The target is the cell division protein BolA from Gammaproteobacteria, with this sequence: MITAEDIQQRLESGIEGAQAMVRLDGNKCLVAVASAAFEGLRSVKKQQLVYACLNELIASGELHAVSMHTYTPSEWESQKKLGIPGF

The starting binder is a nanobody, numbered sequentially along its chain: QVQLVESGGGLVQAGGSLTLSCVASGRTDSIYDMGWFRQAPGKEREFVAAINWIGGSTNYADSVKGRFTISRDDAKNTVYLQMNSLKPEETAVYYCAAGLWVSRDFSPEWYDYWGQGTQVTVSS

A model of the two together, with the target as the first chain:
């Protein structure tokens, strides 16, 4: 069974300098990922980087559904004060 | 805070064609999936088509494959449903839906935002 820690490690090793928060409820997963690698990228590109780390888990059925939030480091610090959606 | 507005519904004869549009506005940066559902009187809402915002892959209900085409225009935040060879049993209210989830299925639970619907009536 996949764990939140396994997913976090996949995200943090797959995206340069990433910090990730993961909530796993059965096989439904929320992820919030912050990285300087997202600076200057369009939303779809940031989402593609996160999805690339997880697509095998979705394809295999280990994850049924994933919701992804992506942040630059400054957005992350601001959003943490407001509460990360889903956390 | 996403709003979805459908348009393009109407009355069409069997065998005819119709194009539905759905314009998304508000905080659209987290939408991963947009799609169309339909609901006939006395029936449950059913999946019609979806387009993945990330990779652009499309999915269709078996009953519409080969006849319906979903597409998007990123510049306008708009999703289209081209419906060809329409059948009377496709008379329904068509709903645009948008989801914050990438999922293996197209259950309504993965769609967080819904339009008000546009009526499509296919006459014999």
């Amino acid at each position: 069974m996949i764990t939140a820690e396994d997913i976090q490690q996949r995200l943090e090793s797959g995206i340069e300098g990433a910090q990730a928060m993961v909530r796993l409820d059965g096989n439904k997963c929320l992820v919030a990922v912050a990285s300087a690698a997202f600076e200057g990228l369009r939303s779809v590109k940031k989402q593609q980087l996160v999805y690339a780390c997880l697509n095998e888990l979705i394809a295999s059925g280990e994850l049924h559904a994933v919701s992804m939030h992506t942040y630059t480091p400054s957005e992350w610090e601001s959003q943490k004060k407001l509460g990360i959606p889903g956390f | 805070q996403v709003q979805l507005v459908e348009s393009g519904g109407g009355l069409v004869q069997a065998g005819g064609s119709l194009t539905l549009s759905c314009v998304a506005s508000g905080r659209t940066d987290s939408i991963y999936d947009m799609g169309w559902f339909r609901q006939a009187p006395g029936k449950e809402r059913e999946f019609v088509a979806a387009i993945n915002w990330i990779g652009g892959s499309t999915n269709y209900a078996d009953s519409v494959k080969g006849r319906f085409t979903i597409s998007r225009d990123d510049a306008k935040n708009t999703v289209y449903l081209q419906m060809n060879s329409l059948k009377p049993e496709e008379t329904a209210v068509y709903y645009c839906a948008a989801g914050l989830w990438v999922s293996r299925d197209f259950s309504p639970e993965w769609y967080d935002y819904w339009g008000q619907g546009t009526q499509v009536t296919v006459s014999s």

Every structure and binding effect described here is computed, and none has been measured.

How does serine in place of Asp105, in the binder's CDR3 loop, compare with the starting design, which is the first reference? It ranks far worse. Asp105 hydrogen-bonds to the target's His64, whereas the serine variant has no reliably predicted binding mode. A short, neutral hydroxyl may be a poor substitute for a carboxylate beside this histidine.

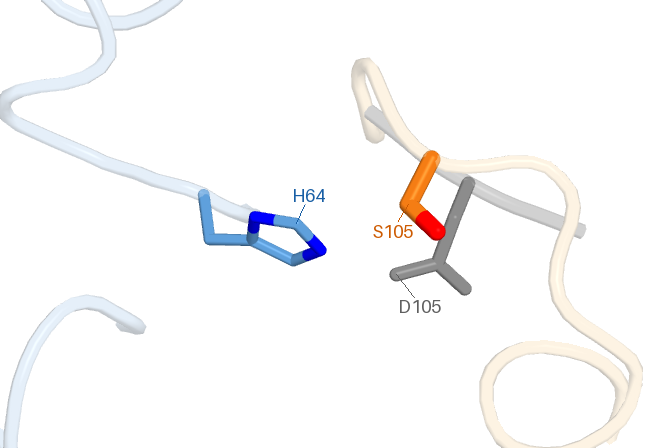
Serine in place of Asp105 near His64, with the old side chain gray, the new one orange and target residues blue. In every panel, a dashed line is a polar contact in that particular model; the text counts only contacts that most of the models share.

What does proline in place of Arg104, also in CDR3, do? It underperforms badly in silico. Arg104 hydrogen-bonds to the backbone of the target's Ile58 and Ala59, rests against Gly61 and His64, and pairs its own backbone with that of His64. Proline lacks both the long side chain and a backbone NH, which may be why the complex cannot be modelled with confidence.

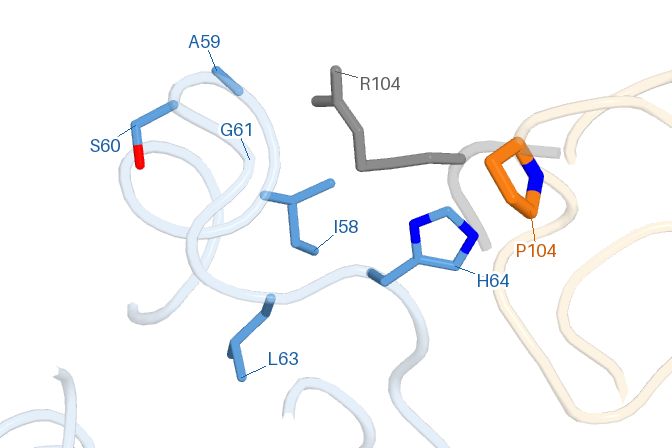
Proline in place of Arg104, with target residues Ile58 to Gly61, Leu63 and His64.

How does methionine in place of Trp101 in CDR3 fare? It ranks much worse. The tryptophan lies across the target's strand residues Lys28, Leu30, Ala65, Val66 and Ser67, while methionine leaves the binder's placement uncertain. This surface seems to suit a broad, rigid ring system better than a flexible chain.

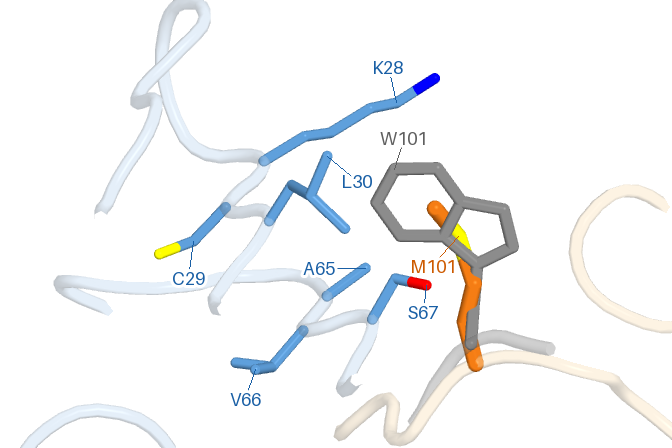
Methionine in place of Trp101, with target residues Lys28 to Leu30 and Ala65 to Ser67.

What follows from glutamate in place of Arg104? The design ranks far below the reference, with no dependable model of the complex. Arginine can donate hydrogen bonds to the target's backbone carbonyls at Ile58 and Ala59, near the end of a helix. A carboxylate cannot, and would probably be repelled there.

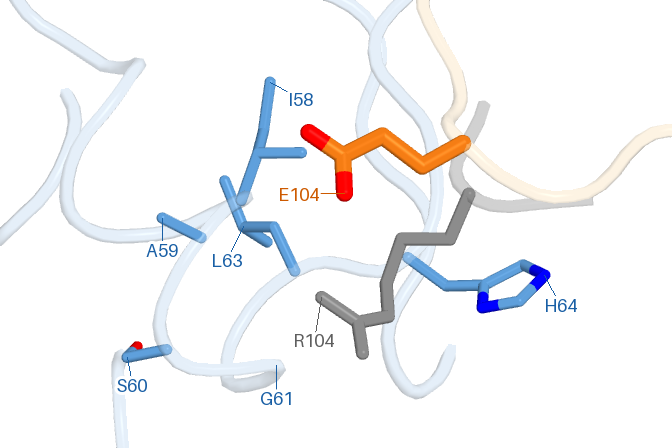
Glutamate in place of Arg104, with target residues including Ile58, Ala59 and His64.

How does glutamine in place of Tyr32, in CDR1, compare? It outperforms the reference in silico and is carried forward. Like tyrosine, glutamine touches the target's Met68 and hydrogen-bonds to its backbone, although it gives up the packing against Gln47. Elsewhere, the binder's Ser103 gains a hydrogen bond to His64 and Trp101 loses touch with Leu30. The ring appears dispensable if a slimmer polar side chain reaches the same backbone.

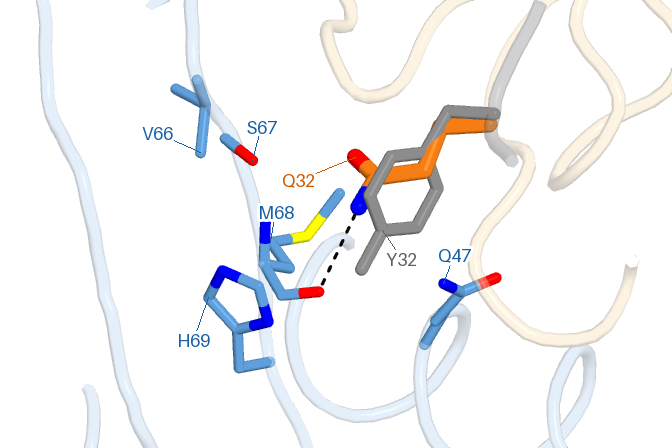
Glutamine in place of Tyr32, with target residues Gln47 and Val66 to His69.

On this new reference, what is the effect of phenylalanine in place of Trp101? It ranks far worse. The contacts do not explain this: phenylalanine keeps the target's Ala65, Val66 and Ser67 and adds Lys28, while the binder's Trp110 picks up Asn27. Taken with methionine, the result suggests that the size or shape of the indole matters.

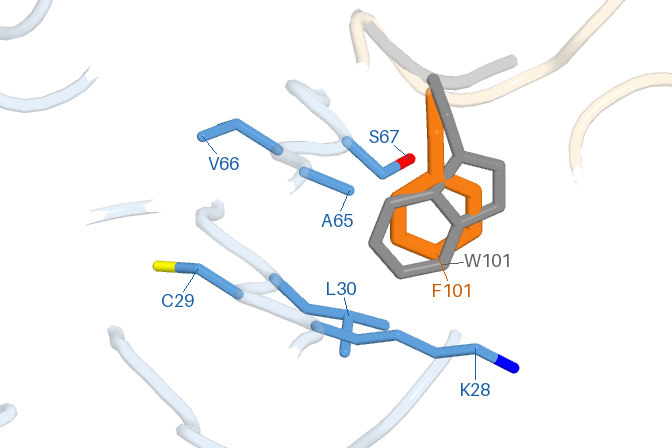
Phenylalanine in place of Trp101, with target residues Lys28 to Leu30 and Ala65 to Ser67.

Where does alanine in place of Arg104 leave the design? It ranks much worse. The backbone pairing with the target's His64 survives, but the side-chain contacts with Ile58, Ala59, Gly61 and His64 vanish. The binder's Ser103 also loses its bond to His64, while Ile54 gains contact with Met68. Backbone pairing alone is apparently not enough.

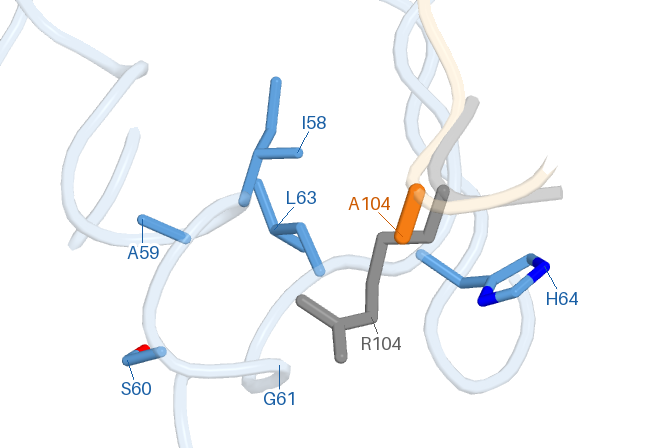
Alanine in place of Arg104, with target residues including Ile58, Ala59, Gly61 and His64.

And tyrosine in place of Arg104? This mutation underperforms heavily in silico and yields no trustworthy arrangement of the two proteins. Tyrosine is large and can donate a hydrogen bond, but its stiff, neutral ring probably cannot follow arginine's path to the target's Ile58 and Ala59.

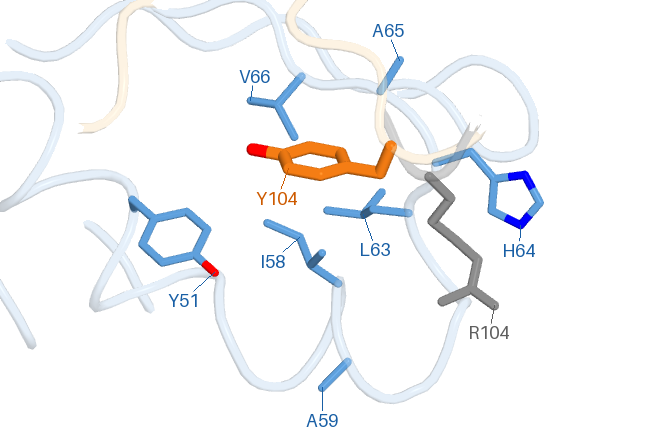
Tyrosine in place of Arg104, with target residues including Tyr51, Ile58, Ala59 and His64.

What happens with phenylalanine in place of Ser103, in CDR3? The design ranks far worse. Serine sits against the target's Ala65 and hydrogen-bonds to the side chain and backbone of His64. With phenylalanine the binding mode becomes uncertain, plausibly because there is no room for a ring so close to the target.

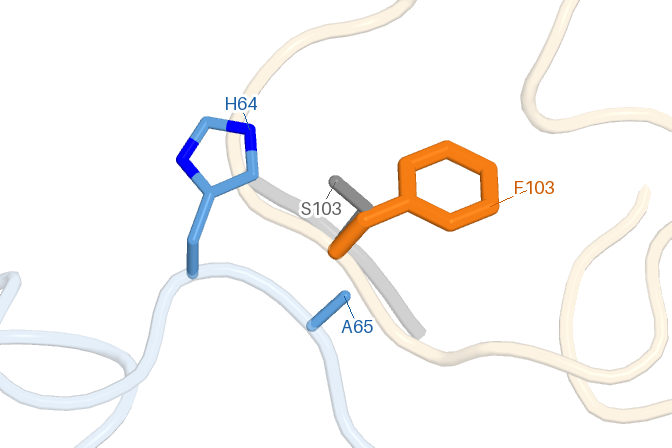
Phenylalanine in place of Ser103, with target residues His64 and Ala65.

How does proline in place of Ile54, in CDR2, perform? It ranks better and becomes the reference, which now holds Gln32 and Pro54. Proline retains isoleucine's packing on the target's Gln47 and Gln48 and the backbone hydrogen bond to Gln48, and it adds Tyr51 and Met68. Other binder residues gain too: the Ile31 backbone bonds to Gln47, Gln32 meets Ser67, and Trp53 meets Val44. The compact ring may let these loops settle closer to the target's helix.

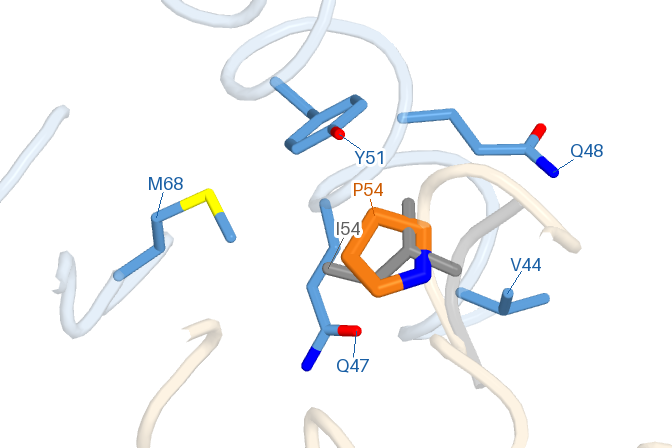
Proline in place of Ile54, with target residues Val44, Gln47, Gln48, Tyr51 and Met68.

What comes of isoleucine in place of Ser30, in CDR1? It ranks about level with the reference and is not kept. Either side chain only grazes the target's Gln47, so the added hydrophobic bulk probably has little to bury against. The binder's Asn52 and Val102 gain contact with Tyr51 and Pro54 loses Met68, with no clear net effect.

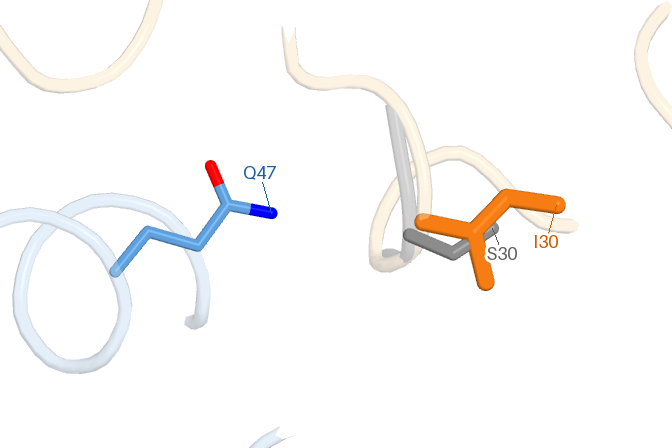
Isoleucine in place of Ser30, with the target's Gln47.

How about glutamate in place of Asp29, also in CDR1? The ranking is essentially unchanged, and aspartate stays. Asp29 uses its backbone to hydrogen-bond to the target's Ser43 and Gln47, and glutamate preserves the bond to Gln47. A contact made through the main chain plausibly depends little on side-chain length.

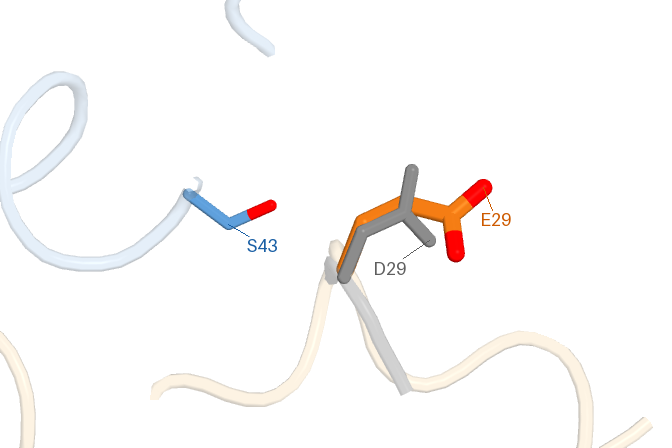
Glutamate in place of Asp29, with the target's Ser43.

What does glycine in place of Leu100, in CDR3, change? The design ranks about the same, so the reference stands. Glycine makes the same backbone hydrogen bond to the target's Ser67, although the binder's Pro54 slips away from Met68. The leucine side chain seems to add little to the interface.

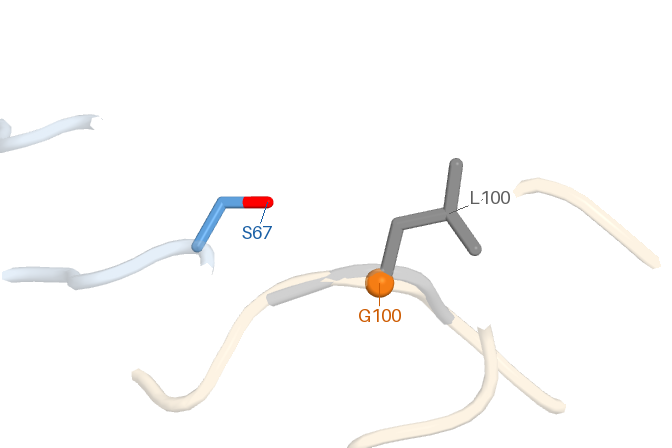
Glycine in place of Leu100, with the target's Ser67.

How does alanine in place of Arg104 fare now that Pro54 is present? Once more it ranks far worse. Alanine touches the target's His64 and keeps the backbone pairing, but cannot reach Ile58, Ala59 or Gly61, and the binder's Ser103 again loses its bond to His64. The gain in CDR2 evidently does not make the arginine expendable.

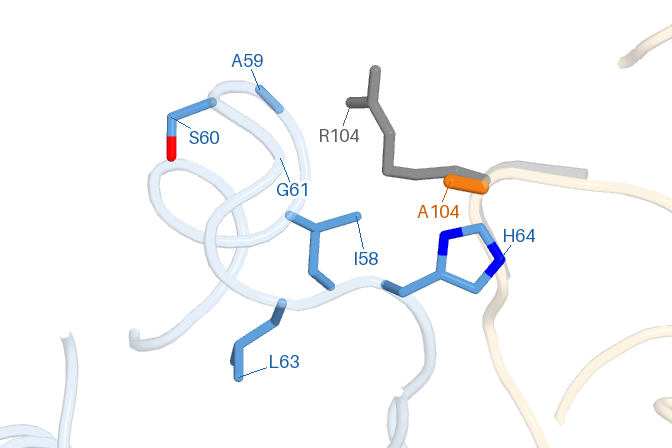
Alanine in place of Arg104, with target residues Ile58 to Gly61, Leu63 and His64.

What is the result of valine in place of Ser103? It underperforms by a wide margin in silico. Valine cannot form serine's side-chain hydrogen bond and only brushes the target's His64 and Ala65. Next door, the binder's Arg104 loses its bond to Ala59 and its packing on His64. Farther off, Pro54 loses Met68 and Asn52 gains Tyr51. As with phenylalanine, extra nonpolar bulk seems to unseat this stretch of CDR3.

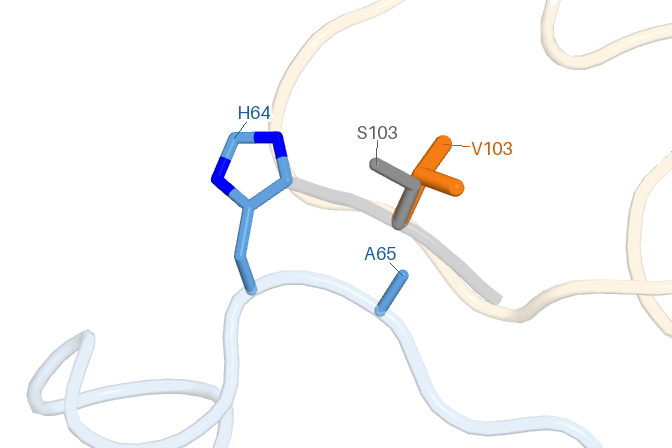
Valine in place of Ser103, with target residues His64 and Ala65.

How does serine in place of Arg104 compare? It ranks much worse. Serine keeps the backbone pairing with the target's His64 and adds a side-chain hydrogen bond to it, but the contacts with Ile58, Ala59 and Gly61 are gone. The binder's Ser103 shifts its bond from the His64 side chain to the backbone, and Pro54 loses Met68. A nearby polar contact apparently cannot replace arginine's reach.

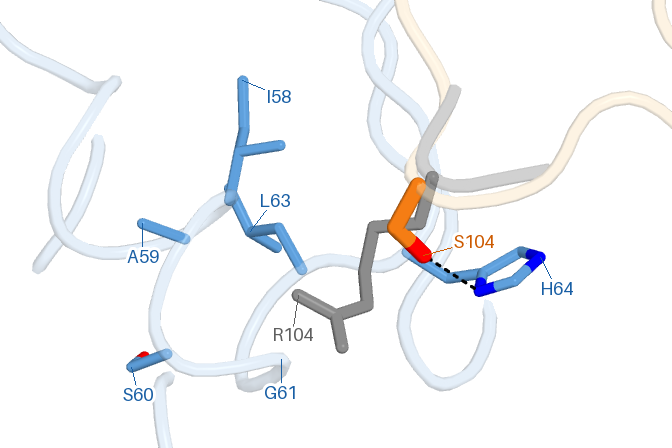
Serine in place of Arg104, with target residues including Ile58, Ala59, Gly61 and His64.

What does leucine in place of Pro54 do? The design ranks far worse. Leucine still touches the target's Gln47, Tyr51 and Met68 and keeps the backbone bond to Gln48, but no longer packs against Gln48. The contacts that the binder's Ile31, Gln32 and Trp53 gained with proline disappear, although Ser103 gains a bond to the His64 backbone. Since isoleucine also trails proline, compactness or rigidity probably matters more here than hydrophobic bulk.

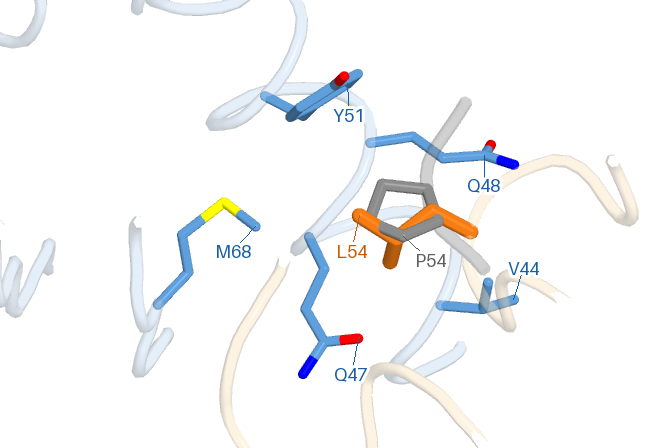
Leucine in place of Pro54, with target residues Val44, Gln47, Gln48, Tyr51 and Met68.

How does tyrosine in place of Asn52, in CDR2, turn out? It outperforms the reference in silico and takes its place. Asparagine scarcely reaches the target's Tyr51, whereas tyrosine packs against it, and the binder's Val102 joins in. Pro54 gives up its bond to Gln48 and its contact with Met68, and Ser103 its bond to His64. Covering the target's aromatic ring with another seems to outweigh these losses.

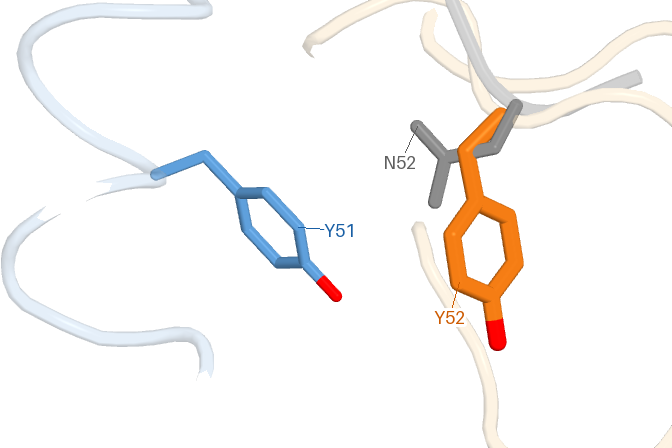
Tyrosine in place of Asn52, with the target's Tyr51.

With Tyr52 present, what is the effect of tryptophan in place of Arg104? It ranks far worse, and no convincing complex is predicted. In the reference, arginine packs against the target's Ile58, Gly61 and His64 and hydrogen-bonds to the backbone of Ile58 and Ala59. A bulky indole probably cannot reproduce that combination of reach, charge and hydrogen bonding.

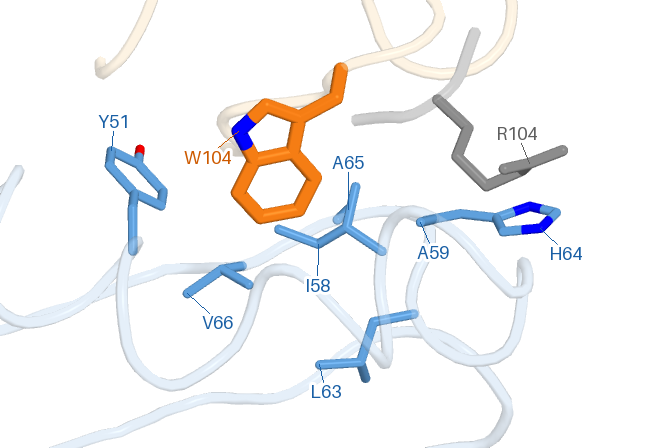
Tryptophan in place of Arg104, with target residues including Tyr51, Ile58, Ala59 and His64.

The best design overall carries Gln32, Tyr52 and Pro54. It ranks far better than the starting design, and its interface is predicted with confidence. Its sequence is: QVQLVESGGGLVQAGGSLTLSCVASGRTDSIQDMGWFRQAPGKEREFVAAIYWPGGSTNYADSVKGRFTISRDDAKNTVYLQMNSLKPEETAVYYCAAGLWVSRDFSPEWYDYWGQGTQVTVSS

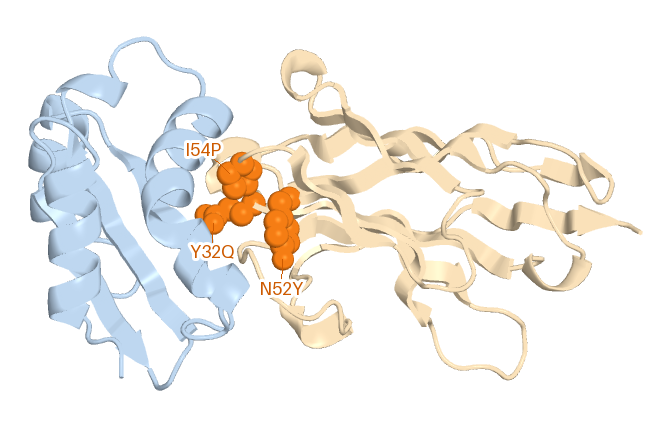
The whole final complex, with the target pale blue, the binder pale orange and the side chains that differ from the start as orange spheres.

What, then, do the predictions favor against BolA? They favor a CDR3 that runs along the target's His64 to Ser67, held by backbone hydrogen bonds from binder positions 100, 102 and 104. This loop needs a broad tryptophan at 101 over the strands, a small serine at 103, an arginine at 104 reaching the backbone of Ile58 and Ala59, and an aspartate at 105 beside His64. Every replacement tried at those four positions ranks far worse, so the predictions argue against shrinking 101, adding bulk at 103, exchanging Arg104 or shortening 105 to serine.

The predicted gains lie around the target's Gln47, Gln48, Tyr51 and Met68. There the models favor a slim polar glutamine at binder position 32, an aromatic ring at 52 and a compact proline at 54, where leucine and isoleucine are best avoided. Positions 29, 30 and 100, which act through their backbone or hardly meet the target, tolerate the mutations tried without benefiting from them. In the final model the binder's Trp110 also lies against Lys28, His64 and Ala65, and its framework Asp74 forms a salt bridge with Arg42, but no trial tests how much either contributes.